# Substitutions in a minibinder against an Rrf2 family transcriptional regulator

The target was an Rrf2 family transcriptional regulator from the Patescibacteria group.

Target sequence: MKFSTKTTYGLRAMIKLAKNRGEDSVSLTTIAKDEKISAKYLERLFSKLKKNGLVTAEKGAAGGYRISREADKITVFDIIKSLEGKMTPFHCLDEDGKIYCAVKCDCGVVAVLGKVQAAVNETLKNIKLSELI

Starting sequence of the 66-residue minibinder: SEEEEARIDAAFDMFDEIIDALRERGQFERAEQIAERKKEFMELGDEEMLAEYDELLALYREVMNQ

A model of the two together, with the target as the first chain:
């Protein structure tokens, strides 16, 4: 099991933002430089994070952002759900390169995967962003 | 659009699966070449990413059929 690029980079960006929350918002350019992540890709991630209420854009800073609430009020689950939309078991690609959710099968393997996903989701809900800064 | 966003997300997953498959087969130089291509892909805008989708899908199918 591994996190997608979207999830991995989104988590790193949120951790970076939380570490620098003190006095000022942080620009996307600064995060991109420090984390070595494309600024264009970060714009996509922060659009999703803002839409889901995890960050706010600050006026007067070129693309500056801050976390929307205290880091002890944000879970890793909140971040991943905001970026992925659904907390589906394991990302899969079909033969045509489309993402699909394996949970829709009727076989016993799907039931096993569903139980694993539920356990993973519960674990992620118990990890606060504050624990990672 | 929602469909276009899904294709972009799938492209990143395809890069990762290609890289993982090549590394699993010991093809480390090719895996590194694809990893560098992923970095360049991340610098593209949405329209450019979508324009490269079919070529990436073809590469994905080639690698996964080895």
């Amino acid at each position: 099991m591994k996190f997608s690029t979207k999830t991995t980079y989104g988590l790193r960006a949120m951790i970076k933002l939380a570490k620098n929350r003190g006095e000022d918002s942080v620009s996307l350019t600064t995060i991109a430089k420090d984390e070595k992540i494309s600024a264009k890709y970060l714009e996509r991630l922060f659009s999703k994070l803002k839409k889901n209420g995890l960050v706010t854009a600050e006026k007067g800073a070129a693309g500056g952002y801050r976390i929307s609430r205290e880091a002890d009020k944000i879970t890793v689950f909140d971040i991943i759900k905001s970026l992925e939309g659904k907390m589906t078991p394991f990302h899969c690609l079909d033969e045509d390169g489309k993402i699909y959710c394996a949970v829709k099968c009727d076989c016993g393997v799907v039931a096993v995967l569903g139980k694993v996903q539920a356990a993973v989701n519960e674990t992620l809900k118990n990890i606060k962003l504050s624990e990672l800064i | 659009s929602e469909e276009e966003e899904a294709r972009i997300d799938a492209a990143f997953d395809m890069f990762d699966e290609i890289i993982d498959a090549l590394r699993e087969r010991g093809q480390f130089e090719r895996a590194e070449q694809i990893a560098e291509r992923k970095k360049e892909f991340m610098e593209l805008g949405d329209e450019e990413m979508l324009a490269e989708y079919d070529e990436l899908l073809a590469l994905y199918r080639e690698v996964m059929n080895q």

All structures and binding effects here are model predictions, and experiments might show otherwise.

## 1. F12V+M42H

With F12V+M42H, binding to the target was predicted to be compromised relative to the starting design, the initial running best. In binder helix 1, an aromatic ring gave way to a small branched side chain, and in helix 2 a flexible, nonpolar methionine became a more polar histidine. Neither design could be placed reliably on the target, so no particular contact explained the decline.

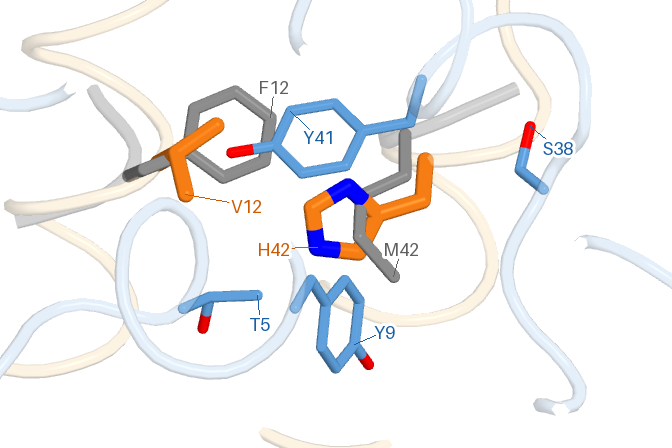
Binder substitutions F12V and M42H with target T5, Y9, S38 and Y41; old side chains are gray, new ones orange and target residues blue. Throughout, dashed lines are the polar contacts of just the one model drawn; the text counts only contacts that most of the models share.

## 2. M42T+Y53T

The M42T+Y53T mutant, set against the running best, was modelled as a weaker binder of the target. Large side chains in binder helices 2 and 3 both became threonine, which offers less nonpolar surface and is less suited to a helix. Poorer packing or less stable helices may have contributed, but the binding mode was uncertain before and after.

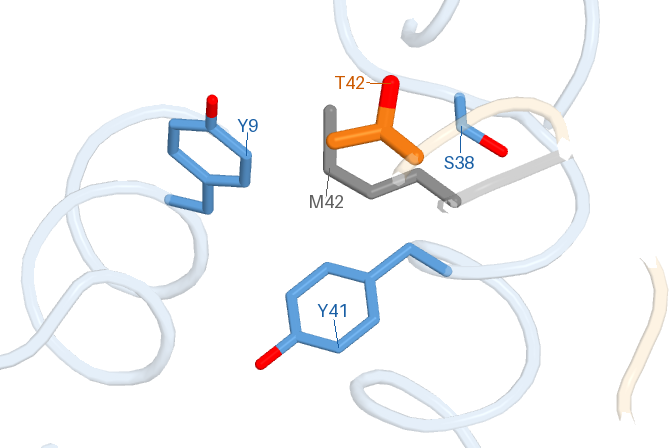
Binder substitution M42T with target Y9, S38 and Y41.

## 3. D16Y

Should the binder carry D16Y, its affinity for the target was expected to fall below that of the running best. This lone substitution put a bulky, neutral ring in place of a short carboxylate in helix 1. No dependable contacts were available for either residue, although the result suggested that the small size or negative charge of binder D16 was useful.

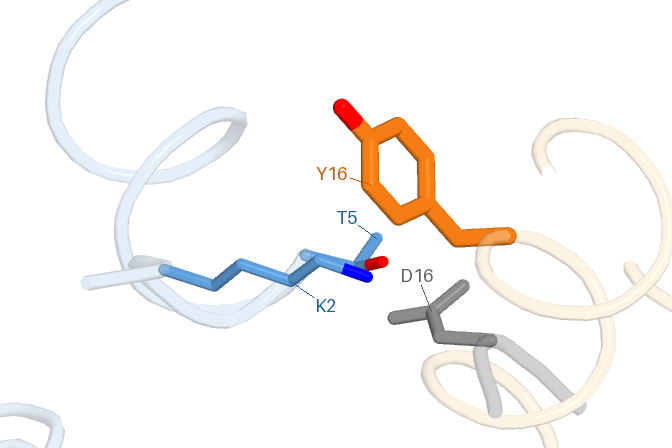
Binder substitution D16Y with target K2 and T5.

## 4. I8D+D13H

The computed affinity of the I8D+D13H mutant, set against the running best, came out behind. Binder helix 1 exchanged a hydrophobic side chain for an acid at position 8 and lost an acid at position 13. With both complexes poorly defined and the substitutions made together, the cost could not be assigned to either one.

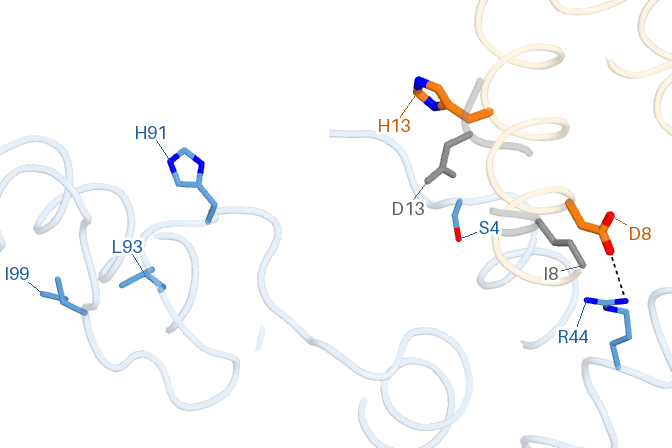
Binder substitutions I8D and D13H with target S4, R44, H91, L93 and I99.

## 5. F12T+E17Q

The F12T+E17Q mutant was predicted to bind the target about as well as the running best, and was not kept. Binder helix 1 lost an aromatic ring at position 12 and a negative charge at position 17, and its placement on the target remained unresolved. The even result hinted that phenylalanine was not essential at position 12, at least in this background.

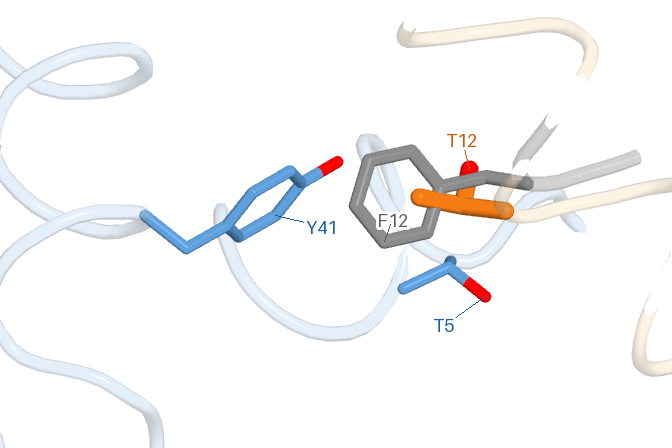
Binder substitution F12T with target T5 and Y41.

## 6. D46E+L57I

If D46E+L57I were made, predicted binding to the target would probably be untouched. Both substitutions in binder helix 3 were conservative, the first lengthening an acid by a methylene group and the second moving the branch point of a hydrophobic side chain. Neither design had a settled binding mode, and the starting sequence remained the running best.

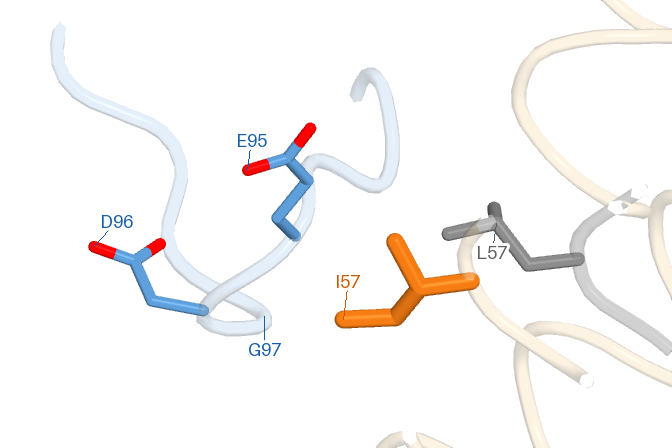
Binder substitution L57I with target E95, D96 and G97.

## 7. I8T+D9A

Set against the running best, the I8T+D9A mutant was a weaker binder in the predictions. These neighbors in binder helix 1 lost hydrophobic bulk and a carboxylate, respectively. As with I8D+D13H, the decline accompanied a more polar residue at position 8. That was consistent with a preference for a nonpolar side chain there, though neither mutant isolated the position or gave interpretable contacts.

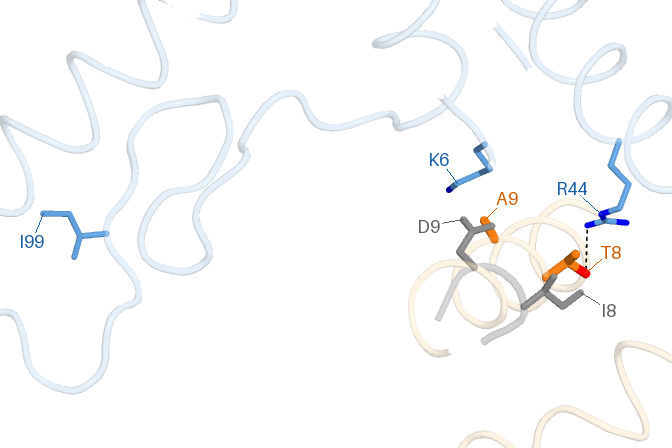
Binder substitutions I8T and D9A with target K6, R44 and I99.

## 8. D9L+E17W

Should the binder carry D9L+E17W, its affinity for the target was expected to hold steady. Two acids in binder helix 1 became large hydrophobic residues, yet the added nonpolar surface did not produce a well-defined complex. Whether both substitutions were harmless or one offset the other could not be told, and the pair was set aside.

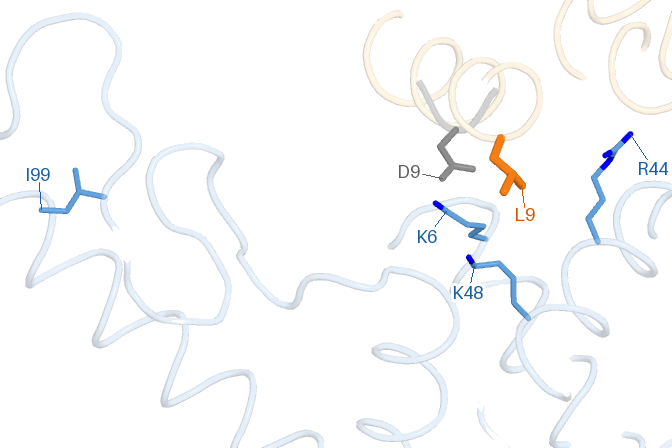
Binder substitution D9L with target K6, R44, K48 and I99.

## 9. K39E+Y60D

The predicted affinity of the K39E+Y60D mutant came out ahead of that of the running best. The binder now adopted a credible position on the target, in which E39 of helix 2 just grazed target Y9 and D60 of helix 3 made no persistent contact with the target.

Such sparse contacts did not explain the gain. One possibility was electrostatic, since replacing a lysine and adding acids could suit a target surface bearing K6, K40 and R44. Neither substitution could be credited alone, and both were carried forward in the new running best.

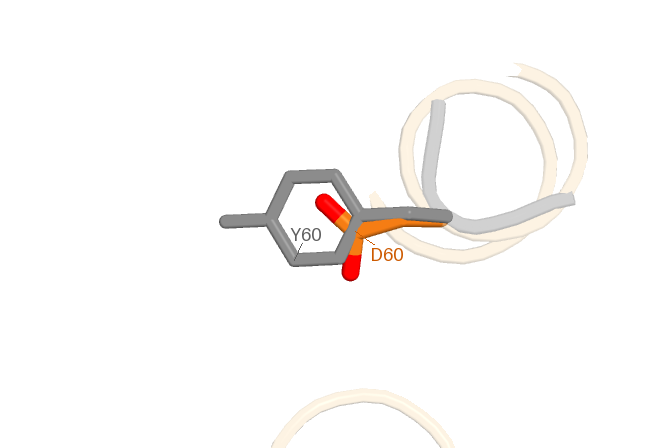
Binder substitution Y60D, with the earlier binder superimposed on the mutant's pose and no target residue near enough to be drawn.

## 10. M42L

The M42L mutant was predicted to bind the target less avidly than the running best. In binder helix 2, M42 had rested against target Y9 and Y41 and formed a backbone hydrogen bond to target S38. With leucine, the complex was no longer reliably defined. Methionine is unbranched and adapts readily to aromatic rings, so the branched leucine may have fitted less well in these surroundings despite being similarly hydrophobic.

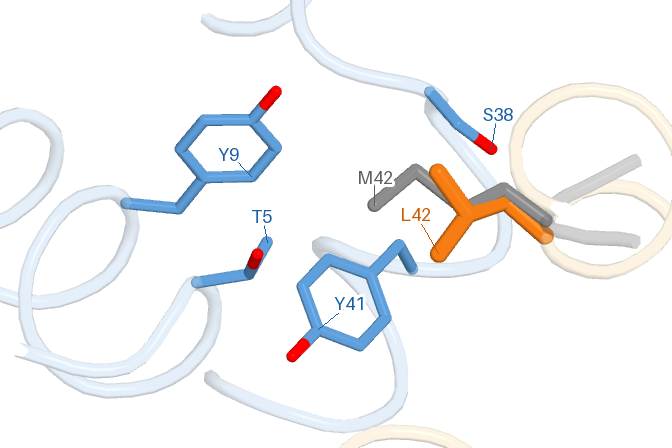
Binder substitution M42L with target T5, Y9, S38 and Y41.

## 11. E5D

If E5D were made, modelled binding to the target would probably be unchanged. E5 in binder helix 1 had no lasting target contact, whereas the shorter D5 brushed target R44. Elsewhere, binder K38 gained packing against target T5, and binder E43 lost its backbone hydrogen bond to target K40. These small shifts may have balanced out, and E5 was retained.

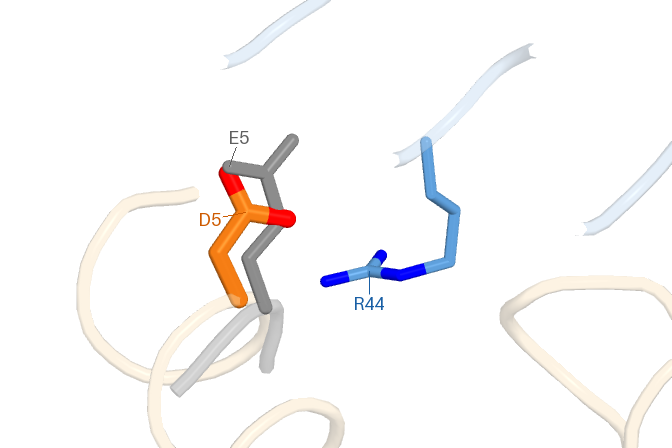
Binder substitution E5D with target R44.

## 12. E4D+E32R

The E4D+E32R mutant, set against the running best, was computed to be an equivalent binder and was not adopted. Binder positions 4 in helix 1 and 32 in helix 2 did not engage the target consistently before or after substitution. Tolerance of a charge reversal at position 32 suggested that the location of a charge mattered more than the binder's net charge.

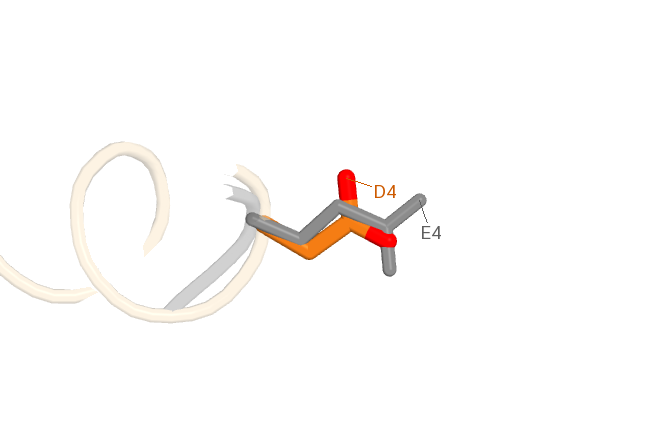
Binder substitution E4D, with no target residue near enough to be drawn.

## 13. E32R+M42L

Should the binder carry E32R+M42L, its affinity for the target was predicted to fall. Of these helix 2 residues, E32 had made no stable target contact, while M42 had lain against target Y9 and Y41 with a backbone hydrogen bond to S38. The mutant had no trustworthy placement. M42L was the likelier cause, because it had behaved this way alone and E32R had been tolerated alongside E4D.

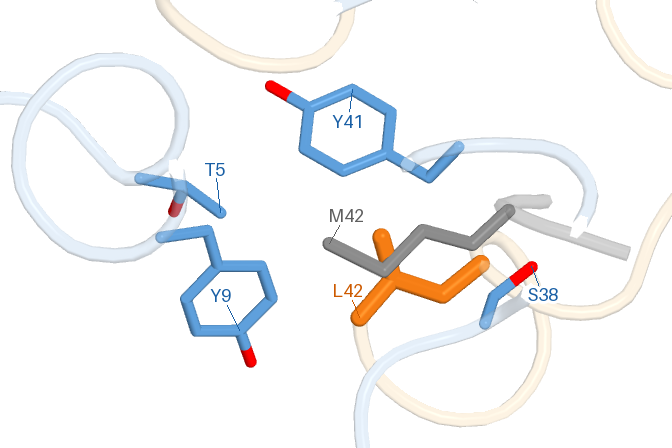
Binder substitution M42L with target T5, Y9, S38 and Y41.

## 14. E2I+E39R

The modelled affinity of the E2I+E39R mutant, set against the running best, came out behind. Binder E2 in helix 1 had lacked a regular partner on the target, and E39 in helix 2 had lightly touched target Y9. After substitution, the binding mode became uncertain, as it had been with lysine at position 39. A positive charge there may be unfavorable near this basic site, although a contribution from E2I was not excluded.

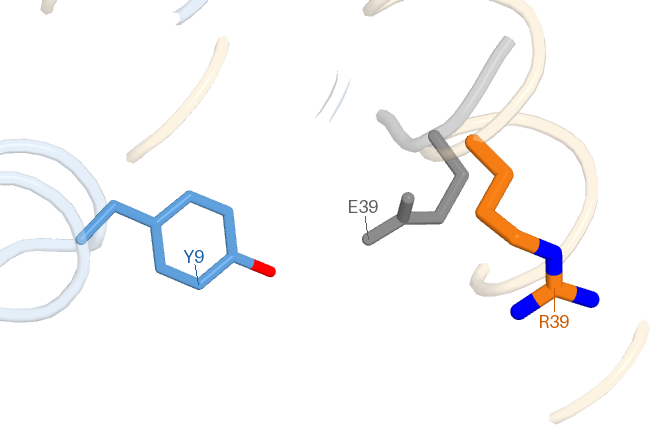
Binder substitution E39R with target Y9.

## 15. M49A

The M49A mutant was predicted to bind the target far more avidly than the running best. Position 49 in binder helix 3 made only glancing contact with target R44, whether as methionine or as alanine. Nearby, binder loop residue L44 gained a backbone hydrogen bond to target R44, while binder E43 lost its backbone hydrogen bond to target K40.

Trimming the long side chain to a small, helix-favoring one may have let the loop settle better against target R44, though the exchange of hydrogen bonds did not by itself explain so large an effect. M49A joined K39E+Y60D in the running best.

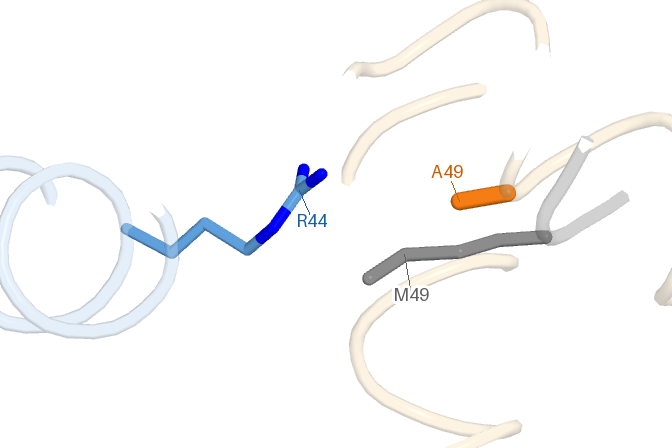
Binder substitution M49A with target R44.

## 16. D13E+L44E

With D13E+L44E, binding to the target was predicted to be severely compromised. D13 in binder helix 1 had formed a salt bridge with target K6 while lying close to the like-charged target E84, and binder L44 had made the loop's backbone hydrogen bond to target R44. The mutant could not be positioned with any certainty.

A longer acid at position 13 might have strained the salt bridge or approached target E84 more closely, and a charge in place of leucine might have disturbed the loop. The two effects were not separated.

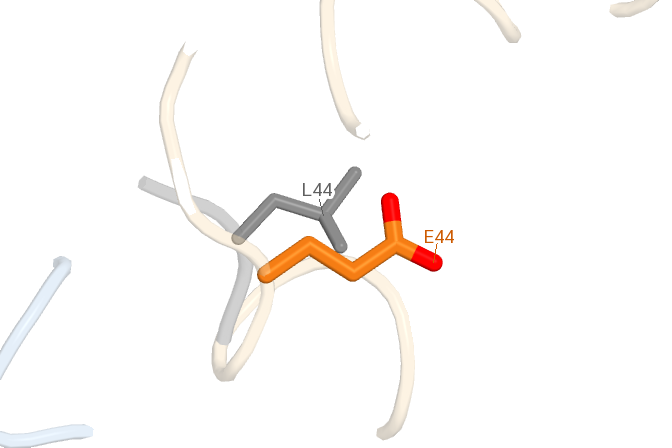
Binder substitution L44E, with no target residue near enough to be drawn.

## 17. M42L

The M42L mutant, set against the running best that now contained A49, was a weaker binder by prediction. This time the complex stayed well defined. Binder L42 kept the backbone hydrogen bond to target S38 and the packing against target Y41, but lacked the packing that M42 had made against target Y9. The shorter leucine apparently could not span both tyrosines in this background, and M42 was retained.

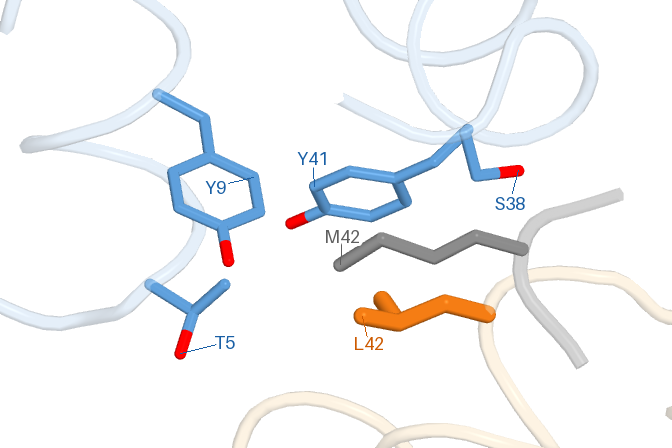
Binder substitution M42L with target T5, Y9, S38 and Y41.

## 18. F12V+M42L

Should the binder carry F12V+M42L, its affinity for the target was expected to rise above that of the running best. In binder helix 1, F12 had packed against target Y41, whereas V12 met both T5 and Y41. Binder L42 reproduced the contacts of methionine, lying against target Y9 and Y41 with a backbone hydrogen bond to S38. In addition, binder D16 gained packing against target T5, and binder E39 both packed against and hydrogen-bonded to target Y9. Binder E43 lost a hydrogen bond to target S38.

Because M42L alone had been unfavorable in the same background, F12V accounted for the reversal. Removing the bulky ring plausibly let helices 1 and 2 sit closer to target T5 and Y9. F12V was never examined alone, so it remained unknown whether leucine added anything, and the decline with F12V+M42H in the starting design suggested that the benefit of valine depended on its surroundings. Both substitutions were kept.

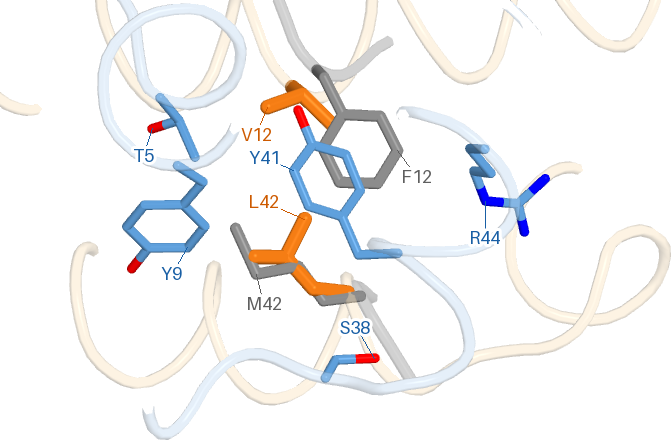
Binder substitutions F12V and M42L with target T5, Y9, S38, Y41 and R44.

## Final design and preferences of the target

The best design overall carried F12V+K39E+M42L+M49A+Y60D. It had a confidently modelled interface and was predicted to bind far better than the starting design.

Final sequence: SEEEEARIDAAVDMFDEIIDALRERGQFERAEQIAERKEEFLELGDEEALAEYDELLALDREVMNQ

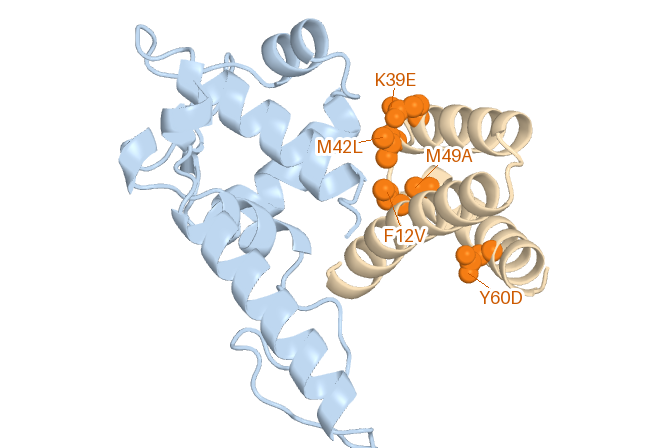
The whole final complex, with the target in pale blue, the binder in pale orange and side chains that differ from the start as orange spheres.

The predictions favored a binder that met the target's basic residues with well-placed acids. Along binder helix 1, salt bridges joined D9 to target K6 and K48, D13 to target K6, and D20 to target K2. In helix 3, binder D46 paired with target K40 and R44. Binder D16 lay against target S4 and T5 and hydrogen-bonded to T5, including its backbone, a role suited to a short carboxylate. Binder K38 also hydrogen-bonded to target T5, and binder E39 to target Y9.

Amid these polar contacts, the models favored nonpolar side chains of matched size: binder V12 against target T5 and Y41, L42 across target Y9 and Y41, and I8 against target R44. They strongly preferred alanine to methionine at binder position 49, near the loop whose L44 made a backbone hydrogen bond to target R44.

The predictions argued against tyrosine at binder position 16 and against leucine at 42 while F12 remained. More tentatively, because the evidence came from paired substitutions, they disfavored polar residues at 8 or 42, a positive charge at 39, and replacement of D13 or L44. The substitutions tried at binder positions 4, 5 and 32, which had little or no target contact, offered no predicted gain.